Scientist: The target is the Stage 0 sporulation protein A homolog from Thermincola, possibly just one domain of it.

Target sequence: MSGFPLKVLIIDDQAGVRHLLEAVAQEEGCQTFTGCNGFEAVDQVKKNQPDLIFMDIRMPGMDGTQALEIILQMGLDIEIVMMTAFAEKEVLDKTPSGRVRYLIKPFDIEEIRSIIRTLADNGNNRQISVG

Starting nanobody, numbered sequentially: QVQLQESGGGLVQAGGSLRLSCAASGGTFRDYDFGWFRQAPGKEREFVAASDWEFDFDYYADSVRGRFTISRDNAKNTVYLEMNSLKPEDTAVYYCAADRDFVALLYGDDSVDFWGQGTQVTVSS

Folding the sequences together gives this model.
Amino acid sequence: MSGFPLKVLIIDDQAGVRHLLEAVAQEEGCQTFTGCNGFEAVDQVKKNQPDLIFMDIRMPGMDGTQALEIILQMGLDIEIVMMTAFAEKEVLDKTPSGRVRYLIKPFDIEEIRSIIRTLADNGNNRQISVG
Amino acid sequence: QVQLQESGGGLVQAGGSLRLSCAASGGTFRDYDFGWFRQAPGKEREFVAASDWEFDFDYYADSVRGRFTISRDNAKNTVYLEMNSLKPEDTAVYYCAADRDFVALLYGDDSVDFWGQGTQVTVSS
């Protein structure tokens, strides 16, 4: 993937998780932004309008569910991956509108790469099909 | 330079309703996001609701969600808080707030540019 980097926002209160996901996304050629809580998630979406968000559900202050609610109201075209423990997924079985999916912790780095590559390929397919 | 004046507070029985008003003057109303906060005796001021101008959406504290509605009337330069199904726990001084940054209204007091003087709401059992 070259020449057209995806903008990826990573929100997790654990610095190790943020740094790992940031490194994986950067290896895939993405431009990355980070934050550590739901307030920063909202701020970063407004400022940077990312193509893809990885966001943890449980965070101090504003959690991922609250931030997701706000972000979805903005009406932006963003792919959103919520990172959750198994029990937390059951609470969120009612799927919000938009492009939201869930990734269960602990996750495989290849799952992260796959999500990024699929989104990048969808953009390329759209460009190719406009012939 | 923005001035905010709340009104509409009073005494109401539990289960009742009130509508608070916040008249804004001294600036361009459309340039600001607005919020409501409240402070009960002996407690810190807490977030109630905020309205984002840029993306035109509202956000509520969990304790008031489904019972309170924030709205604005650009023609009157006024922000409202419609409070339904009031509980004794809603008793507080309610403050209107304004800031150019919506996230500042989510963080709370020290980040907010302008505050009103407050209006008392008392909910009796």
């Amino acid at each position: 993937m070259s020449g057209f980097p995806l903008k990826v926002l990573i929100i997790d209160d654990q610095a190790g998780v943020r740094h790992l996901l940031e490194a994986v996304a950067q290896e895939e050629g993405c431009q990355t932004f980070t934050g550590c809580n739901g307030f920063e998630a909202v701020d970063q979406v407004k400022k940077n309008q990312p193509d893809l968000i990885f966001m943890d559900i449980r965070m101090p202050g504003m959690d991922g569910t609250q931030a997701l609610e706000i972000i979805l109201q903005m009406g932006l075209d963003i792919e959103i991956v919520m990172m959750t423990a198994f029990a937390e997924k059951e609470v969120l079985d009612k799927t919000p509108s938009g492009r939201v999916r869930y990734l269960i912790k602990p996750f495989d780095i290849e799952e992260i790469r796959s999500i990024i590559r699929t989104l990048a390929d969808n953009g390329n397919n759209r460009q190719i099909s406009v012939g | 330079q923005v001035q905010l004046q709340e009104s509409g507070g009073g005494l109401v029985q539990a289960g009742g309703s009130l509508r608070l008003s916040c008249a804004a003057s001294g600036g361009t109303f459309r340039d600001y996001d607005f919020g409501w906060f409240r402070q009960a005796p002996g407690k810190e001021r807490e977030f109630v609701a905020a309205s984002d101008w840029e993306f035109d959406f509202d956000y509520y504290a969990d304790s008031v969600r489904g019972r309170f509605t924030i709205s604005r009337d650009n023609a009157k330069n006024t922000v409202y808080l419609e409070m339904n199904s009031l509980k004794p726990e809603d008793t507080a001084v309610y403050y209107c707030a304004a800031d150019r940054d919506f996230v500042a209204l989510l963080y709370g007091d020290d980040s907010v540019d302008f505050w009103g003087q407050g209006t008392q709401v008392t909910v009796s059992s």

All structures and binding effects here come from computation rather than measurement.

The first round is Y59R, in the binder's CDR2. What does it do?

Colleague: Y59 lies against the target's M62 and I70 and hydrogen-bonds to Q66. The predicted effect is strongly negative, and no reliable binding pose emerges. A flexible, charged arginine is probably a poor substitute for a ring on those hydrophobic side chains.

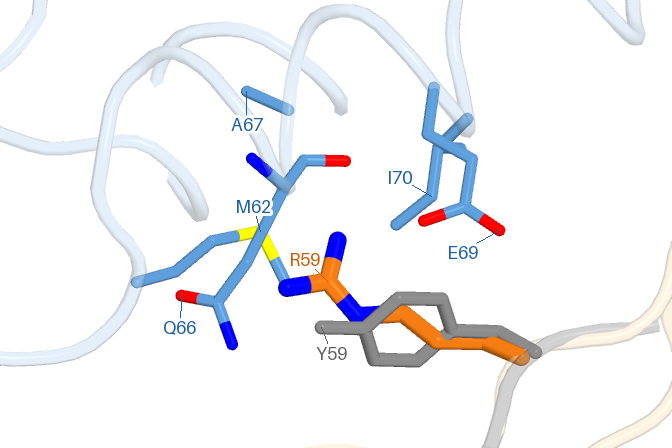
Y59R overlaid on the earlier pose near M62, Q66 and I70, with the old side chain gray, the new one orange and target residues blue. Each close-up shows one of several predicted models, with close polar atoms joined by dashes; the discussion ignores those that don't recur across predictions.

Scientist: So the starting design remains our template. What about F102L with V103D, in CDR3?

Colleague: F102 only grazes the target's K46, while V103 nestles against F39, V42 and D43. The pair is predicted to bind far worse, with no dependable pose. An aspartate beside D43 could be repelled, though the two edits can't be separated.

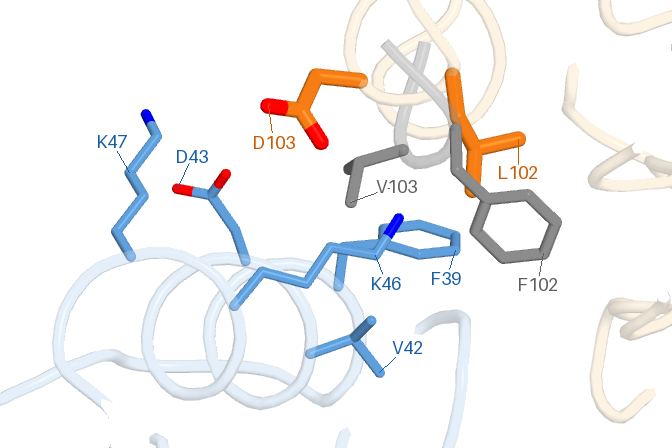
F102L and V103D with target residues F39, V42, D43 and K46.

Scientist: And F57E, back in CDR2?

Colleague: F57 rests on I70, Q73 and M74 of a target helix. The predicted effect is large and negative, leaving the binder's placement uncertain. Burying a carboxylate against isoleucine and methionine is likely costly.

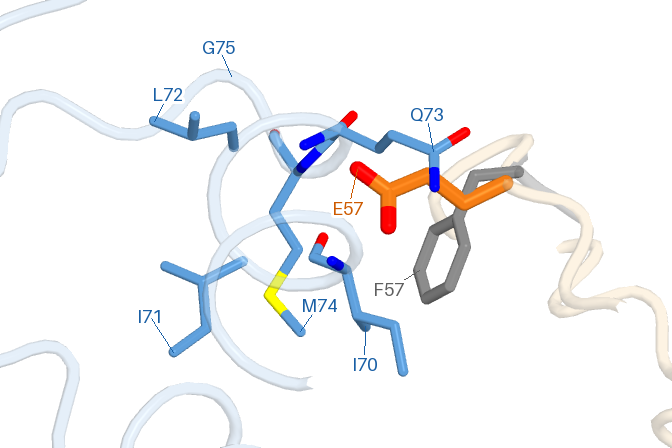
F57E overlaid on the earlier pose, beside I70, Q73 and M74.

Scientist: How does F57N fare on those same three residues?

Colleague: It too is predicted to bind much worse, again without a trustworthy pose. Asparagine is neutral, so charge alone can't explain both results. The patch seems to need a large nonpolar side chain.

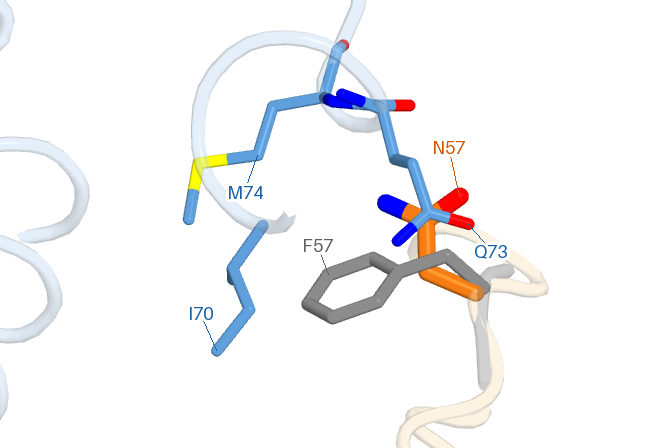
F57N overlaid on the earlier pose, beside I70, Q73 and M74.

Scientist: What happens with Y107R, where a CDR3 tyrosine leans on the target's F39?

Colleague: The predicted effect is positive, and this variant becomes the template. R107 still lies against F39. Arginine can stack on an aromatic ring, and its charge may suit the acidic E40 nearby, but no salt bridge appears, so that is an inference.

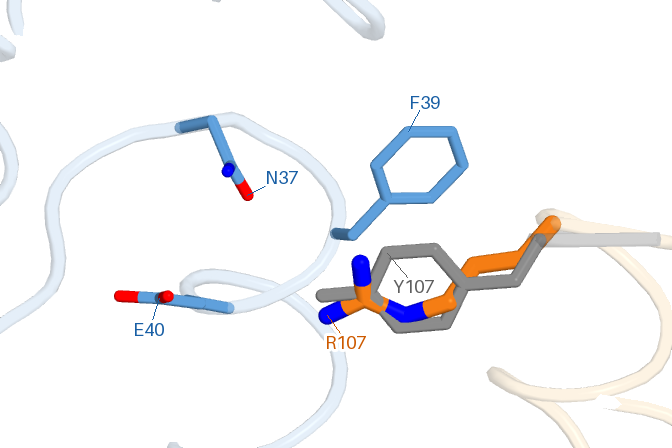
Y107R with target residues N37, F39 and E40.

Scientist: Next door is L106N. What does the leucine touch?

Colleague: In the new template it spans the target's F39, M62 and I70. The variant is predicted to bind far worse. N106 keeps only F39, and the pose shifts. Binder residues V103 and R107 leave F39, and V103 also loses V42. In exchange, F57 reaches V42, Y59 reaches F39, and D33 forms a salt bridge with K46. A polar amide probably can't anchor the loop in this greasy spot.

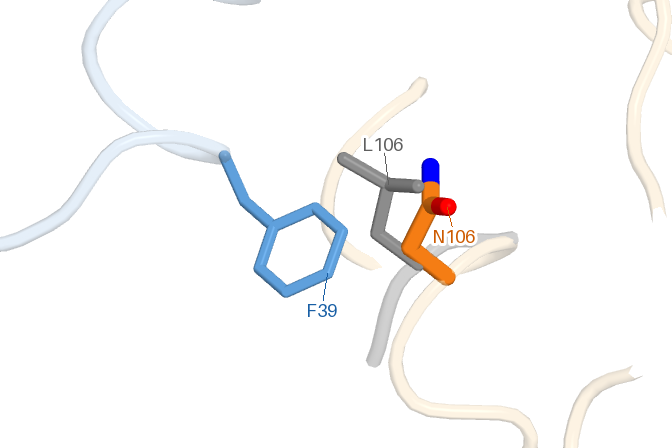
L106N near target F39, with the old binder overlaid on the new pose.

Scientist: And L106F, with a larger hydrophobic side chain facing that trio?

Colleague: The predicted effect is again strongly negative. F106 reaches F39 and M62 but not I70, and the target's K46 swaps its salt bridge from binder E54 to D33. Shape apparently matters too: a flat ring may not fit where branched leucine does.

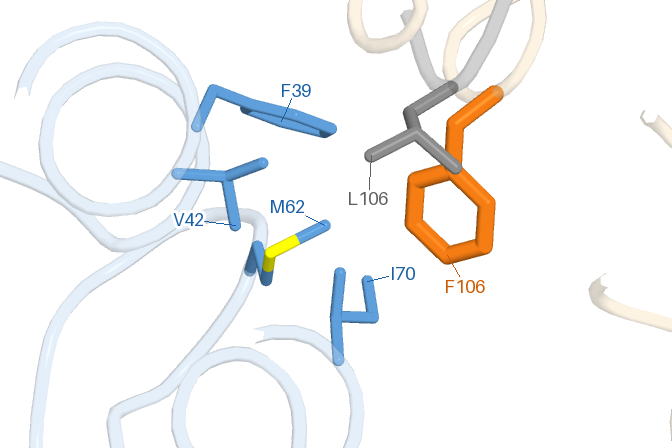
L106F with target residues F39, V42, M62 and I70.

Scientist: What about D58W, in CDR2?

Colleague: D58 just brushes the target's Q73. With tryptophan, the design is predicted to bind worse. W58 makes a backbone hydrogen bond to Q73, which needs no indole ring, and the contacts don't explain the decline.

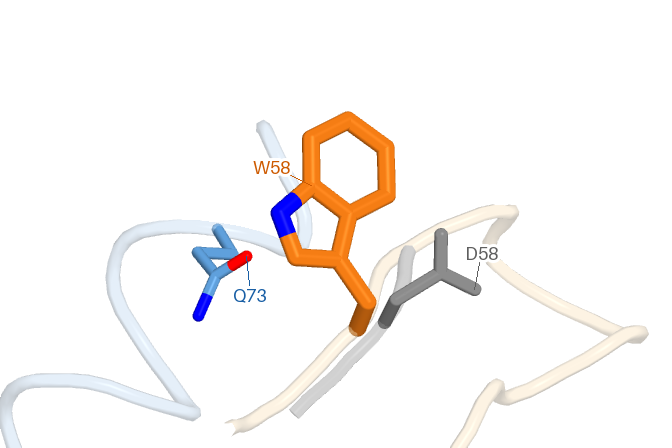
D58W beside target Q73.

Scientist: The next round combines F102Y and L106Y.

Colleague: In the template, F102 lies along the target's K46, and L106 covers F39, M62 and I70. The predicted effect is heavily negative, with no convincing pose. Tyrosine at 106 may share phenylalanine's shape problem while adding a hydroxyl to bury, but F102Y could also contribute.

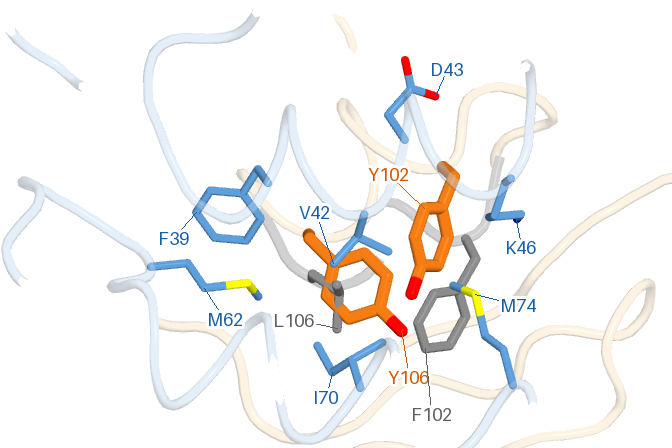
F102Y and L106Y with target residues including F39, K46, M62 and I70.

Scientist: What if F57Y comes with R107Y, restoring the original tyrosine?

Colleague: F57 covers the target's I70, Q73 and M74, and R107 meets F39. This variant is predicted to bind far worse and has no settled pose. It amounts to the starting design plus F57Y, and that design does have a pose, so even an added hydroxyl seems unwelcome at 57. The reversion also gives up the earlier gain.

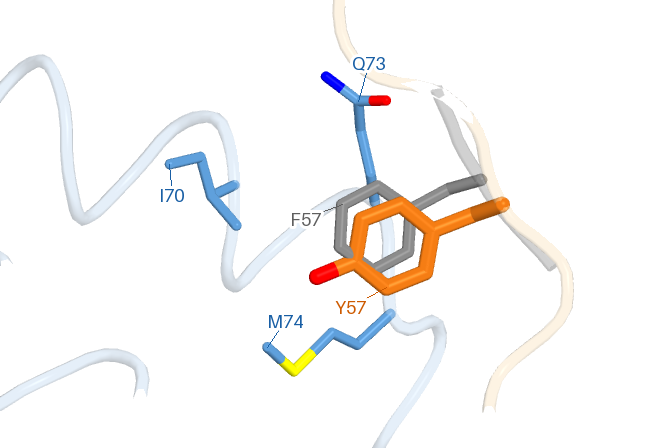
F57Y with target residues I70, Q73 and M74.

Scientist: And F55R, also paired with R107Y?

Colleague: F55, in CDR2, sits among the target's K46, M74 and L76, with R107 on F39 as before. The predicted effect is very negative, and no credible pose is found. Only F55R distinguishes this from the starting design. It likely brings positive charge too near K46 while removing a ring from the hydrophobic surface.

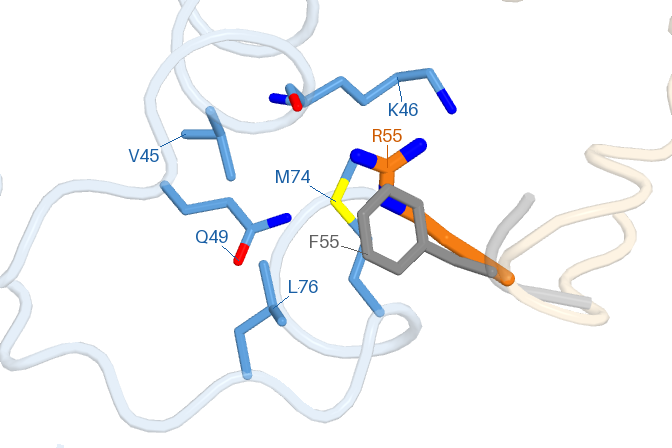
F55R overlaid on the earlier pose, near K46, M74 and L76.

Scientist: What does F102D do, replacing the ring that lies along the target's K46?

Colleague: It is predicted to bind much worse, with no reliable pose. Aspartate could in principle pair with lysine, but the ring probably serves to cover K46's hydrocarbon stem. The target's nearby D43 may also repel another acid.

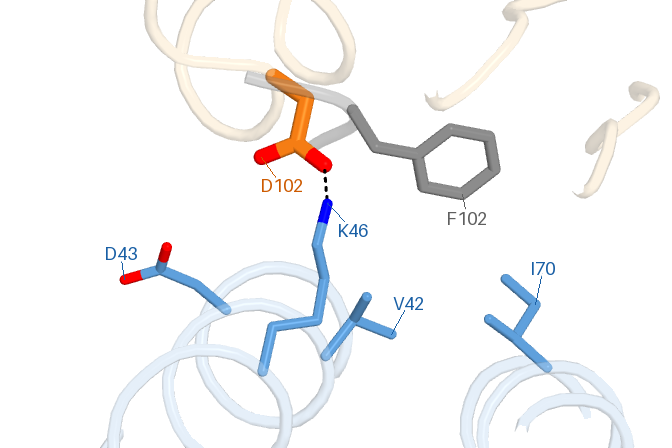
F102D with target residues V42, D43, K46 and I70.

Scientist: How about F55Y with R107W?

Colleague: F55 starts out against the target's K46, M74 and L76, and R107 against F39. Together, their predicted effect is negative. Y55 keeps those contacts and adds hydrogen bonds to Q49 and the K46 backbone, while W107 stays on F39. Losing arginine's charge or stripping water from the hydroxyl might outweigh the new bonds, but neither edit is isolated.

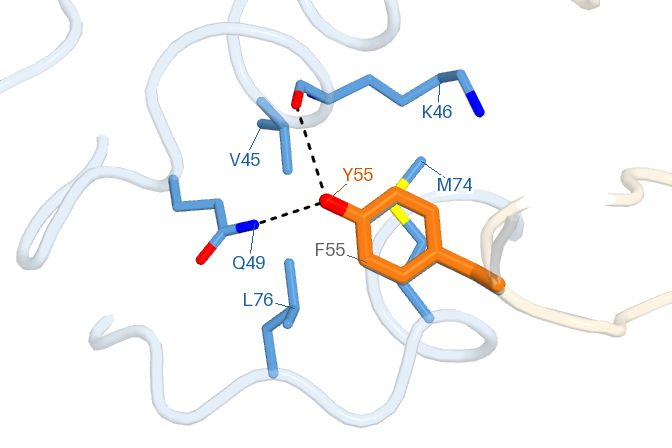
F55Y with target residues K46, Q49, M74 and L76.

Scientist: And F55L with V103K?

Colleague: These alter the ring on the target's K46, M74 and L76 and the valine on F39, V42 and D43. The combination is predicted to bind far worse, and its placement is unresolved. Leucine may cover too little, or lysine may be too long and polar for valine's niche, even with D43 close by.

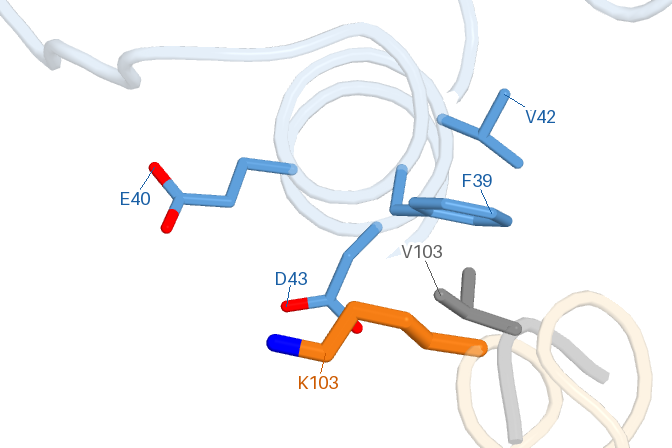
V103K with target residues F39, E40, V42 and D43.

Scientist: What about F102M, another replacement for the ring against the target's K46?

Colleague: The predicted effect is negative, though milder than with aspartate. M102 hardly reaches K46, whose salt bridge moves from binder E54 to D33. The phenyl ring may help hold that lysine in position.

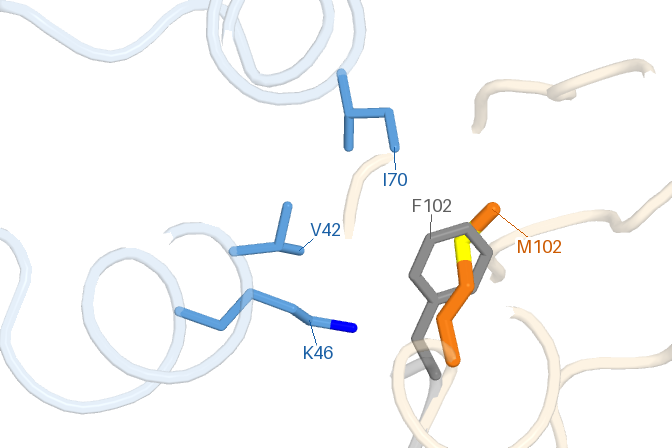
F102M with target residues V42, K46 and I70.

Scientist: Then there is W53Q in CDR2, with D109N in CDR3.

Colleague: Neither original residue has a lasting contact with the target. The variant is predicted to bind better and becomes the template. Q53 and N109 make no consistent contacts either, so the interface doesn't explain the gain. Altered loop shape or one less negative charge might help, but neither edit can be credited alone.

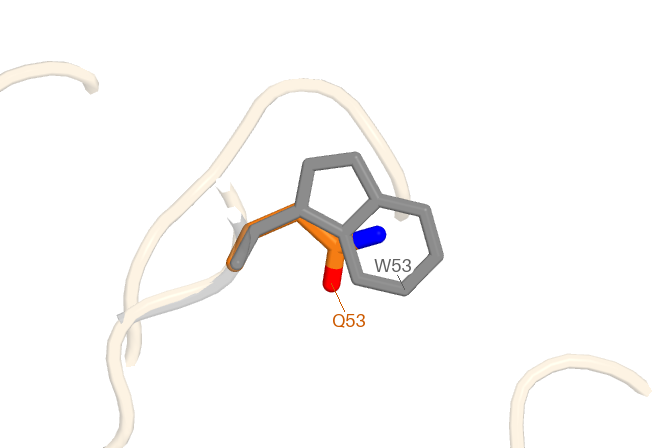
W53Q, with no target residue close enough to be drawn.

Scientist: Which design is best overall?

Colleague: That one, carrying W53Q, Y107R and D109N. It is predicted to bind far better than the start, with moderate confidence in the modelled interface.

Its sequence is: QVQLQESGGGLVQAGGSLRLSCAASGGTFRDYDFGWFRQAPGKEREFVAASDQEFDFDYYADSVRGRFTISRDNAKNTVYLEMNSLKPEDTAVYYCAADRDFVALLRGNDSVDFWGQGTQVTVSS

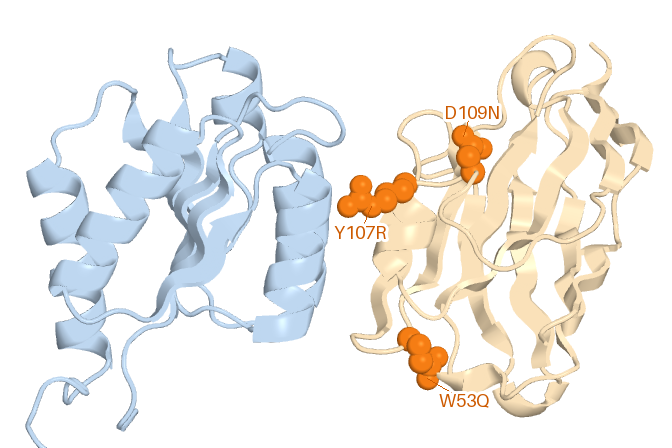
The final complex, with the target pale blue, the binder pale orange and side chains that differ from the start as orange spheres.

Scientist: So what does this target want from a binder?

Colleague: The predictions favor a closely fitted hydrophobic core. In CDR2, that means phenylalanine at 55 against the target's K46, M74 and L76, phenylalanine at 57 against I70, Q73 and M74, and tyrosine at 59 beside I70. In CDR3, they favor leucine at 106 across F39, M62 and I70, phenylalanine at 102 near K46, and arginine at 107 on F39. Valine at 103 also looks worth keeping, though it is only ever changed alongside another residue.

Around that core, the best design has salt bridges from binder D52 and E54 to K46, and from framework R65 to E69. Its D101 remains near the target's D43, a like-charge pairing left untested.

The predictions argue against charged or small polar side chains in the core, a ring at 106, a hydroxyl at 57 and tryptophan at 58. Extra hydrogen bonds don't guarantee a gain, so they favor preserving the core's fit and adjusting its edges.